# Shaping a minibinder against a restriction-modification specificity protein

A glutamine stood out among the greasy side chains of a long target helix, offering hydrogen bonds to both helices of a 75-residue minibinder. The target was a type I restriction modification DNA specificity domain-containing protein from Pasteurella caecimuris. All structures and binding effects described here were computed by a predictive model, not measured.

Target sequence: MKAFEQYKPSGVAWLGDVPEHWEVKRLKFLGEIVLGLTYSPDDISTDENDILVLRSSNVQNGKLAFNDNIFVNKDIPQKMITTEDDILICSRNGSRALIGKCALIEGQAIGQTFGAFMTVFRTPYKRFIYYFLNSDIFKSQLGNFLTSTINQLTTQVLGNLPICIPPLKEQITIATYLDERTAYIDRLIAKQQTLSEKLSEKRTALITEAVCG

Starting binder: MTMIERLKKSIKQIRENIKILEELAEDGDEEVIELLEESKEALEILKEFLNLMYFMFNGGKFVFFNDEDDEDDDQ

Modelled complex:
């Protein structure tokens, strides 16, 4: 396998060398950047059957979370209605460290909307791009992209972000592998967290019962 | 928190679990020994995935998955 791959400089210092047949492109050439909805307190609805407005609180650990929701009763421009091709990105936050956090739009979040501090990247390449946006090297570089702006990830900054992207077949293979591995890893982490909680209780009786049976 | 940051935090936690389990395993308890081995396996799996993410996106050698080569793997 490695004998067929040739590497080239990406031209982006923090990307390094990349496979020769991969392309370095800016995000604006790979999809559409959509700014979120501006709404007033009068638009907020008490009817949870109205349109959900996804906000920063709806993105936790790279996934959607629905434990703190706001709904609105107003007409939503079609472009601001979420689709299955969307990555939801936090573009403004009181905490600079949370700018750039993202999640895939899926399930109950399809057909909803998102707030003005959020941005949607709409792309047929969402699965691969999602993993790239969640990589540690990409996150560590966000500070460099934000130093010339008012502490927010603007559409200009986001659209000019370079990414190295493979052909679609490779994107699907890589994303499918990563989906399976992250699901497995999440299960291992959960099991270890439970174990850690038992061990940290300093309960010799509890640990003794589990191990001396 | 990024995927990488979560992995690093979890690796640290698993190492702490392993240290405690190693002390508890001195008595030869089979259930503790099993938990210790499971934790060591989880640690290696997370370390391998962390390295994969670094090589894929951090300027190292990208790992390319070839469907033709998958027939030799126990996937």
């Amino acid at each position: 396998m490695k004998a067929f791959e040739q590497y080239k400089p990406s031209g982006v210092a923090w990307l390094g060398d990349v496979p020769e047949h991969w392309e370095v492109k800016r995000l604006k050439f790979l999809g559409e950047i959509v700014l979120g909805l501006t709404y007033s307190p009068d638009d907020i609805s008490t009817d949870e059957n109205d349109i959900l407005v996804l906000r920063s609180s709806n993105v936790q650990n790279g996934k959607l979370a629905f434990n703190d929701n706001i709904f609105v009763n107003k007409d939503i421009p079609q472009k601001m209605i979420t689709t299955e091709d969307d990555i939801l990105i936090c573009s403004r936050n009181g905490s600079r460290a949370l700018i750039g956090k993202c999640a895939l739009i899926e399930g109950q979040a399809i057909g909803q909307t998102f707030g003005a501090f959020m941005t949607v990247f709409r792309t047929p390449y969402k699965r691969f791009i999602y993993y790239f946006l969640n990589s540690d090297i990409f996150k560590s570089q966000l500070g460099n992209f934000l130093t010339s702006t008012i502490n927010q990830l603007t559409t200009q900054v986001l659209g000019n972000l370079p990414i190295c992207i493979p052909p679609l077949k490779e994107q699907i293979t890589i994303a499918t592998y990563l989906d399976e591995r992250t699901a497995y890893i999440d299960r291992l982490i959960a099991k270890q967290q439970t174990l850690s909680e038992k061990l940290s209780e300093k309960r010799t009786a509890l640990i003794t019962e589990a191990v001396c049976g | 928190m990024t995927m990488i940051e979560r992995l690093k935090k979890s690796i640290k936690q698993i190492r702490e679990n392993i240290k405690i389990l190693e002390e508890l395993a001195e008595d030869g308890d089979e259930e503790v020994i099993e938990l210790l081995e499971e934790s060591k396996e989880a640690l290696e799996i997370l370390k391998e995935f962390l390295n994969l993410m670094y090589f894929m996106f951090n300027g190292g050698k990208f790992v390319f998955f070839n469907d033709e080569d998958d027939e030799d793997d126990d996937q």

That glutamine, Q192, bonded to binder N17 in helix 1 and S39 in helix 2. Nearby, binder L46 and F49 lay along a stripe including target L178, I185 and L188. Each candidate carried substitutions in the best binder so far, called the parent.

## Candidate 1

Q to L at position 13 and M to F at position 53 came out ahead in the prediction and were kept. Leucine gave up hydrogen bonds to target Q193 and S196 but rested against both and Q192. Phenylalanine reached target Y131, N134 and S135, whereas methionine had only grazed L178. Better packing at either position may have helped.

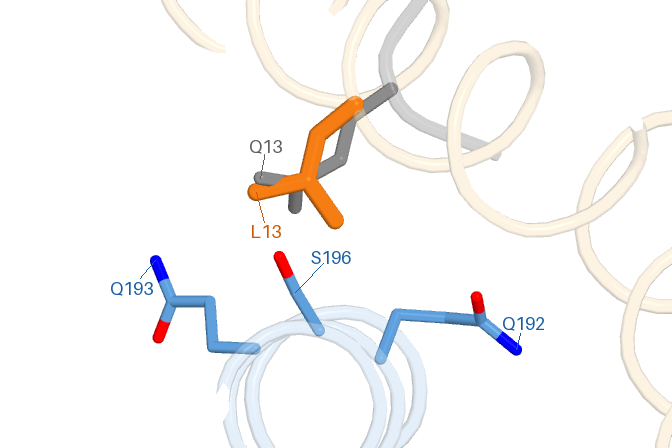
Q to L at position 13 beside target Q192, Q193 and S196, with the old side chain gray, the new orange and target residues blue. Here and below, any dashes link polar atoms that lie close in one sampled model; only those that persist from model to model count as bonds in the text.

## Candidate 2

K to E at position 61, F to Y at 65 and N to D at 66 left predicted affinity about level, so the parent stayed. Positions 61 and 65 let go of target Y7 and M1, respectively, suggesting that these loop contacts mattered little.

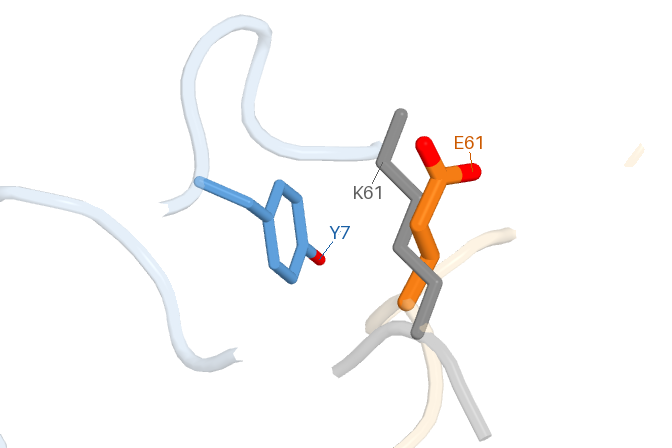
K to E at position 61, with target Y7.

## Candidate 3

L to W at position 21 and F to M at 65 made a far poorer predicted binder. The old side chains had touched target L199 and M1, respectively. Tryptophan may have been too bulky, but the candidate could not be placed reliably enough to tell.

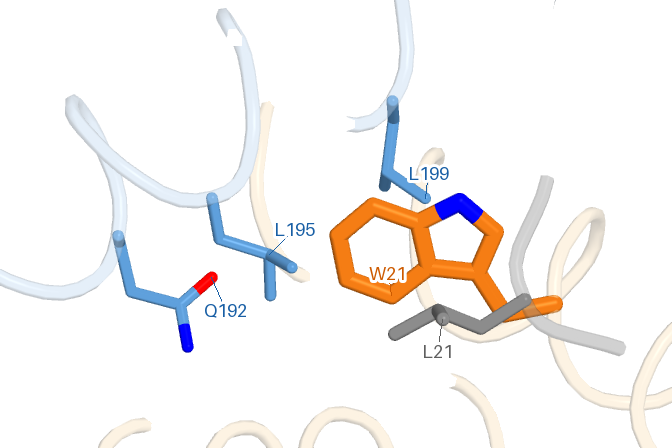
L to W at position 21, overlaid on the parent's pose beside target Q192, L195 and L199.

## Candidate 4

With F to M at position 55 and G to H at 59, predicted affinity was higher, and this became the parent. Neither new residue held a lasting contact, though glycine had brushed target W14 and I137. Binder M56 newly reached target I174, but the contacts offered no direct explanation.

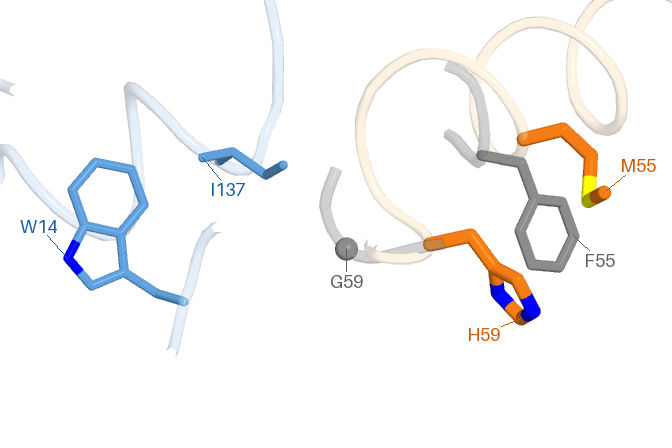
G to H at position 59 and F to M at 55, with target W14 and I137.

## Candidate 5

L to E at position 46 and K to R at 61 came out behind in the prediction. Leucine had nestled among target I185, L188 and I189, which glutamate hardly reached, while position 61 still met target Y7. A charge facing this hydrophobic patch was the likelier problem.

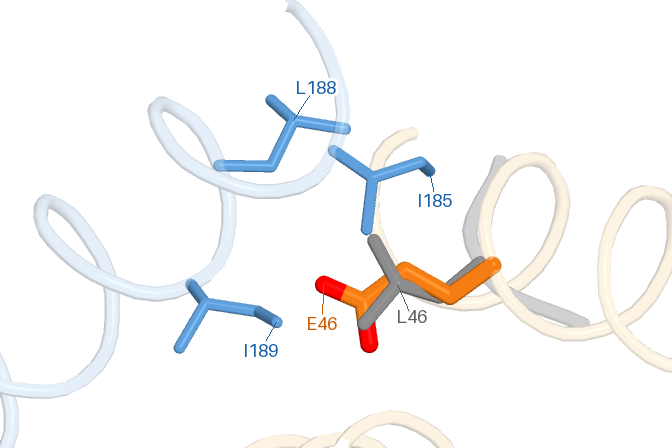
L to E at position 46, facing target I185, L188 and I189.

## Candidate 6

S to F at position 10 and N to I at 66 made no clear difference to the prediction and were dropped. Phenylalanine kept target I189 and added Q193, and isoleucine found target F4. Losses elsewhere, including binder L13's contact with Q193, may have offset these gains.

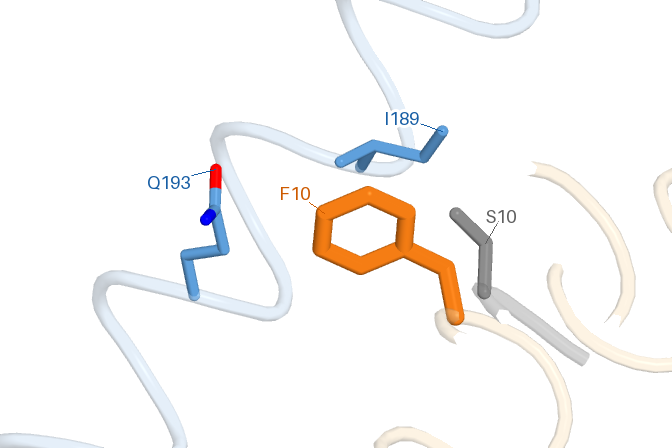
S to F at position 10, near target I189 and Q193.

## Candidate 7

V to A at position 32, I to S at 45, M to L at 56 and N to D at 66 roughly tied with the parent in the prediction and were not kept. Serine loosened the packing against target Y184 and L188, which therefore seemed dispensable. Leucine preserved methionine's contacts with target I174 and L178.

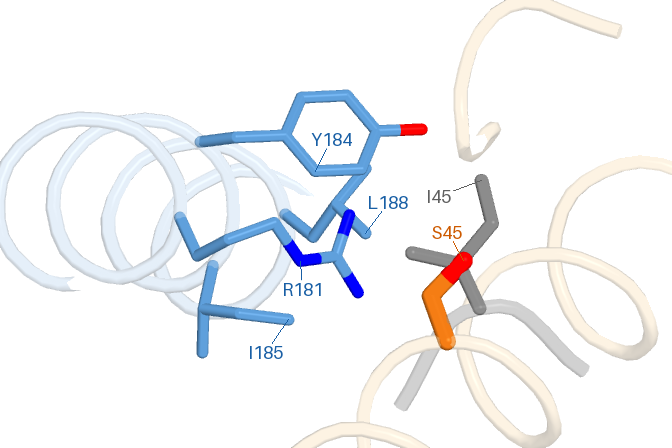
I to S at position 45, with target R181, Y184, I185 and L188.

## Candidate 8

After T to E at position 2 and M to N at 3, predicted affinity was lower. Threonine's hydrogen bond to target D136 vanished, as did methionine's packing against target Y131 and T182 and its backbone bond with N134. The binder's N-terminus appeared to serve as an anchor.

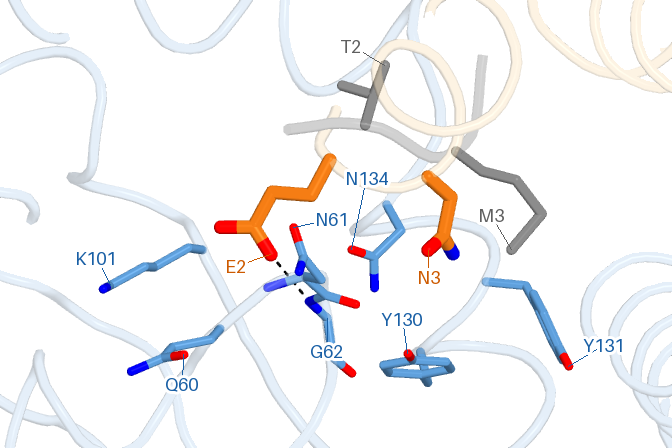
T to E at position 2 and M to N at 3, near target N61, K101, Y131 and N134.

## Candidate 9

M to E at position 3, I to P at 4 and F to R at 62 gave a better predicted binder, the next parent. Glutamate retained the backbone bond with target N134, and proline stayed against target D136. Both suit the start of a helix and may have steadied it. Arginine abandoned target Y7, P19, W22 and C164, while binder M55 and H59 gained target A3 and V18, respectively.

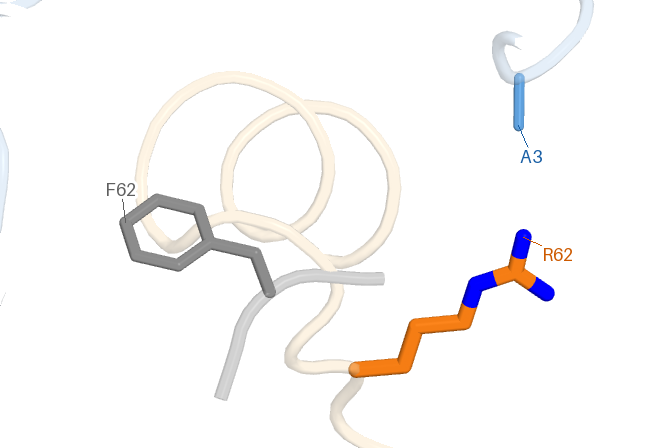
F to R at position 62, with target A3 and the old binder overlaid on the new pose.

## Candidate 10

E to D at position 3, L to A at 21 and F to L at 57 fell far behind in the prediction. The binder shifted, and the backbone bond to target N134 broke. Position 57 lost target F128, F132 and L178, suggesting that leucine could not replace a ring in this largely aromatic cluster. Alanine still touched target L199.

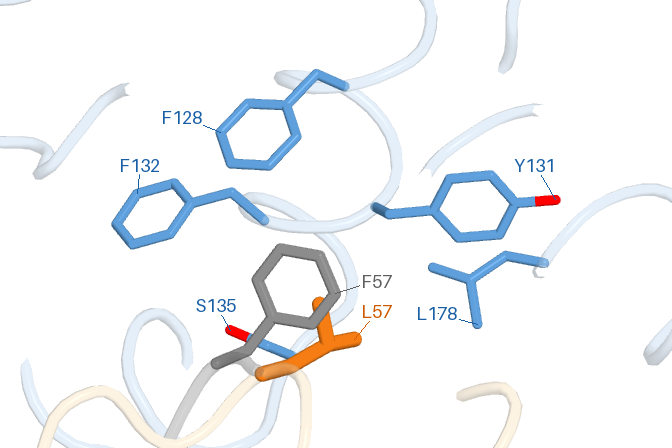
F to L at position 57, among target F128, Y131, F132, S135 and L178.

## Candidate 11

F to T at position 49 and Y to N at 54 produced a poorer predicted binder. Threonine hydrogen-bonded to target R181 but surrendered L178 and T182, and asparagine lost tyrosine's bond to target D136. New polar contacts with R181 apparently did not repay these losses.

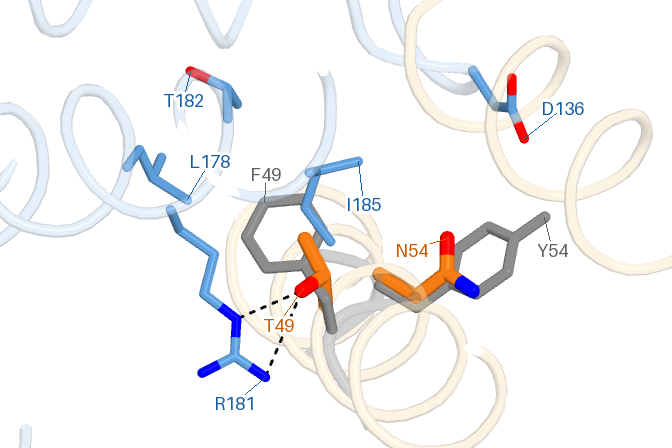
F to T at position 49 and Y to N at 54, with target D136, L178, R181, T182 and I185.

## Candidate 12

With L to V at position 21, F to W at 49 and M to R at 56, predicted affinity was much lower. Valine and tryptophan kept their predecessors' partners, but arginine lost target M1, I174 and L178, plausibly because its charge suited them poorly. Binder T2 also came away from target N134, S135 and D136.

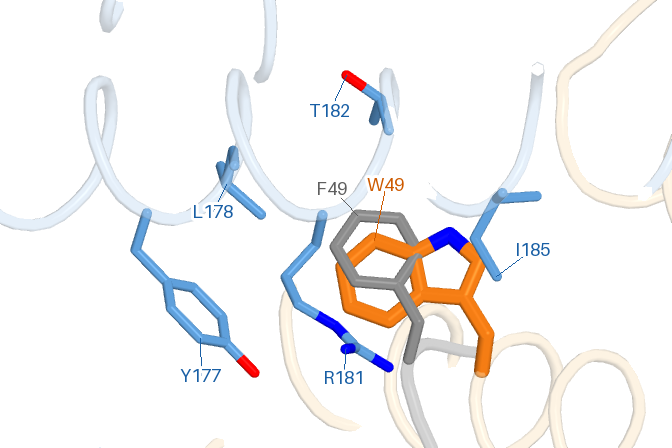
F to W at position 49, beside target Y177, L178, R181, T182 and I185.

## Candidate 13

R to G at position 6 and I to H at 45 came out far behind in the prediction. Histidine kept target Y184 and L188, even hydrogen-bonding to the former, but arginine's salt bridge to target D186 disappeared and the binder moved. The missing bridge, or glycine's tendency to loosen helices, seemed the likelier cause.

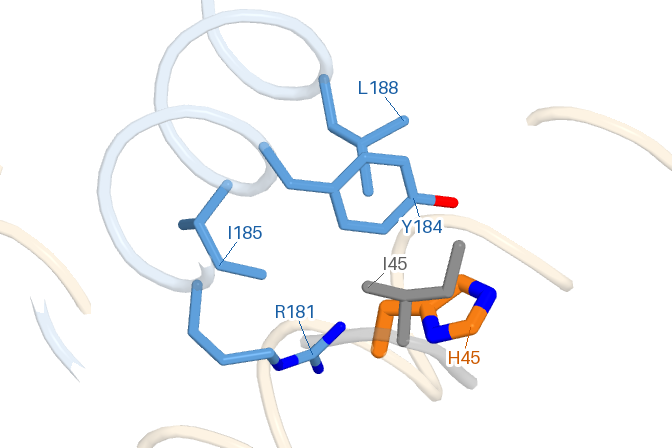
I to H at position 45, near target R181, Y184, I185 and L188.

## Candidate 14

L to E at position 24, M to L at 56, N to E at 58 and K to R at 61 yielded higher predicted affinity and were carried forward. Binder E24 formed a salt bridge with target K202, which leucine had merely skimmed. Binder E58 hydrogen-bonded to the backbone of target D136 and I137, despite the aspartate's like charge.

Binder L56 exchanged target M1 for F4 and W22, while R61 had no lasting partner. Since those two substitutions had appeared earlier in candidates that brought no gain, the glutamates were plausible contributors, though neither was tested alone.

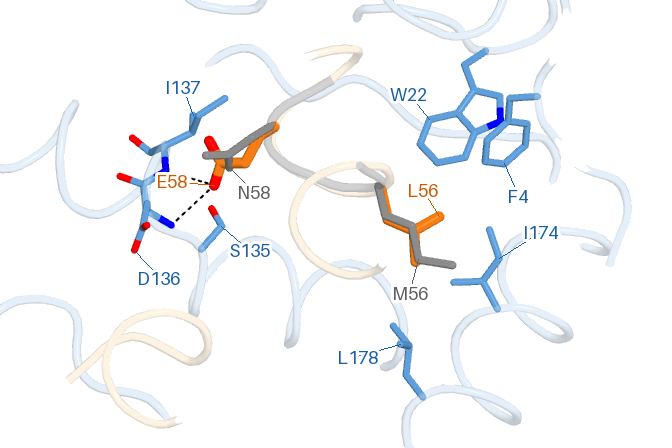
M to L at position 56 and N to E at 58, with target F4, W22, D136, I137, I174 and L178.

## Candidate 15

F to Y at position 53 and E to W at 58 made a poorer predicted binder. Tyrosine kept its packing and added a hydrogen bond to the backbone of target Y131. Tryptophan leaned on target D136 without glutamate's bonds to the backbone, perhaps the more important change.

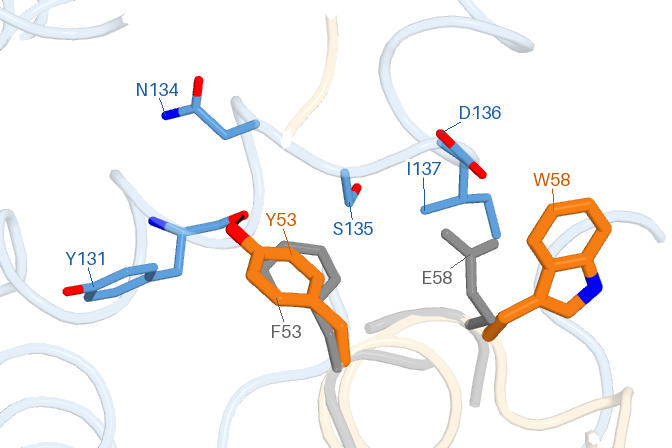
E to W at position 58 and F to Y at 53, near target Y131, S135, D136 and I137.

## Candidate 16

S to G at position 10 and F to L at 49 left the prediction essentially unchanged, and the parent stood. Glycine largely withdrew from target I189. Leucine kept target R181 and I185 and traded L178 for T182, suggesting that a hydrophobic side chain sufficed without a ring.

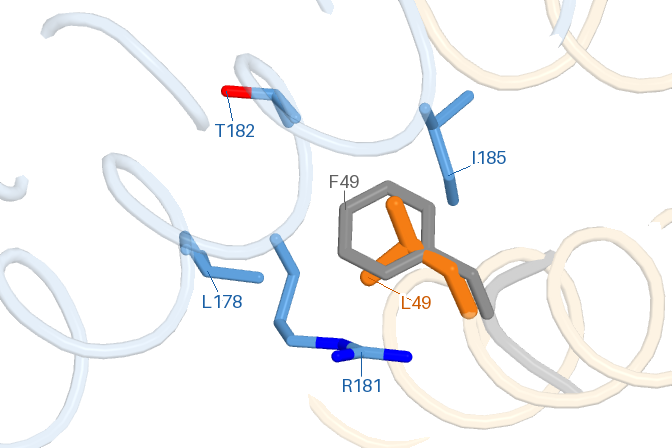
F to L at position 49, against target L178, R181, T182 and I185.

## Candidate 17

E to Q at position 3, I to R at 45 and Y to F at 54 gave a comparable predicted binder, which was not adopted. Glutamine preserved the backbone bond with target N134, and arginine lay against target Y184 and L188 despite nearby R181. Phenylalanine lost the hydrogen bond to target D136, apparently at little cost.

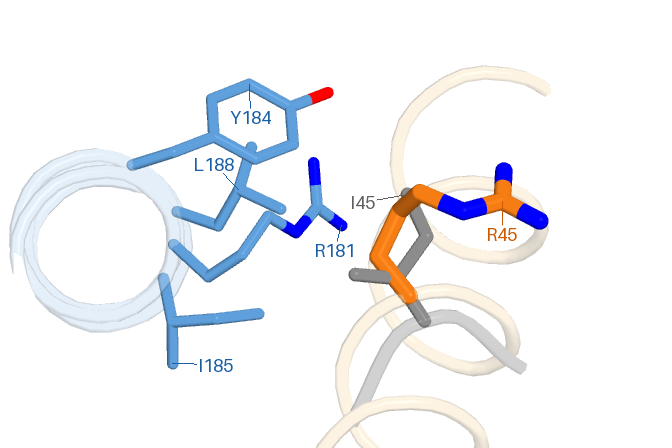
I to R at position 45, beside target R181, Y184, I185 and L188.

## Candidate 18

R to H at position 6, L to H at 13, L to R at 46 and L to F at 56 sent predicted affinity far lower. No trustworthy placement emerged, so the cause remained uncertain. The substitutions put at risk both the salt bridge to target D186 and the hydrophobic packing around target I185 and L178.

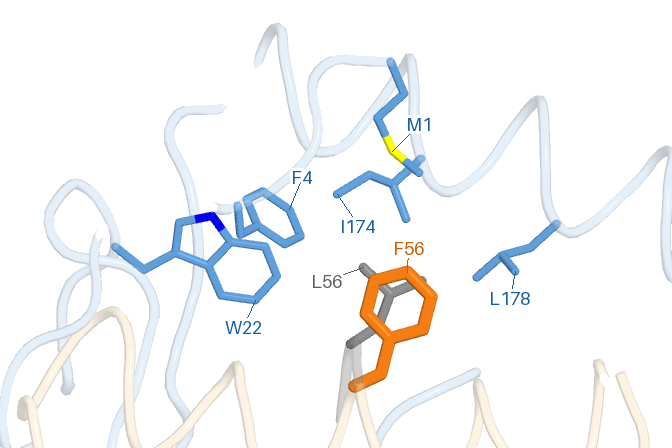
L to F at position 56, overlaid on the parent's pose near target M1, F4, W22, I174 and L178.

## The final design and what the target wanted

Candidate 14 was the best overall, a far better predicted binder than the start, with a confidently modelled interface.

Final binder: MTEPERLKKSIKLIRENIKILEEEAEDGDEEVIELLEESKEALEILKEFLNLFYMLFEHGRRVFFNDEDDEDDDQ

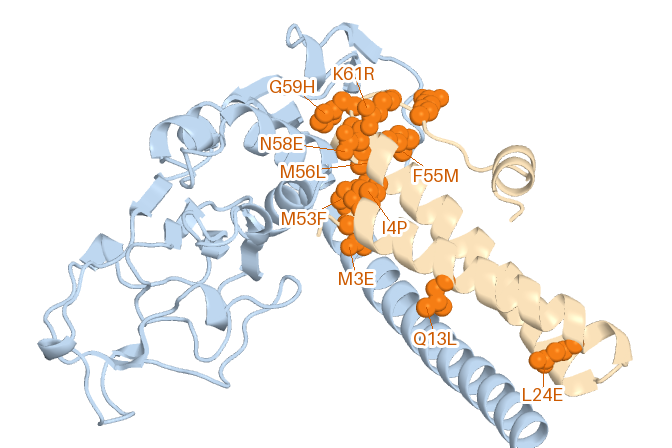
The final complex, with the target pale blue, the binder pale orange and side chains differing from the start as orange spheres.

Because substitutions always came in groups, preferences at single positions remained inferences. The predictions favored a hydrophobic face on binder helix 2: leucine at 46 against target I185, L188 and I189, phenylalanine or leucine at 49, leucine or methionine at 56, and phenylalanines at 53 and 57 beside target Y131. On helix 1, they favored leucines at 13 and 21.

Around that face, they favored binder R6 opposite target D186, E24 opposite target K202, and T2 and E58 near target D136. At position 3, methionine, glutamate or glutamine preserved the backbone bond to target N134. Binder N17 and S39 still held target Q192 but were never varied, while positions 10 and 45 seemed permissive.

The predictions disfavored candidates with a charge at 46 or 56, short polar residues at 3 or 49, tryptophan at 58, or replacements for binder R6, L21 or F57.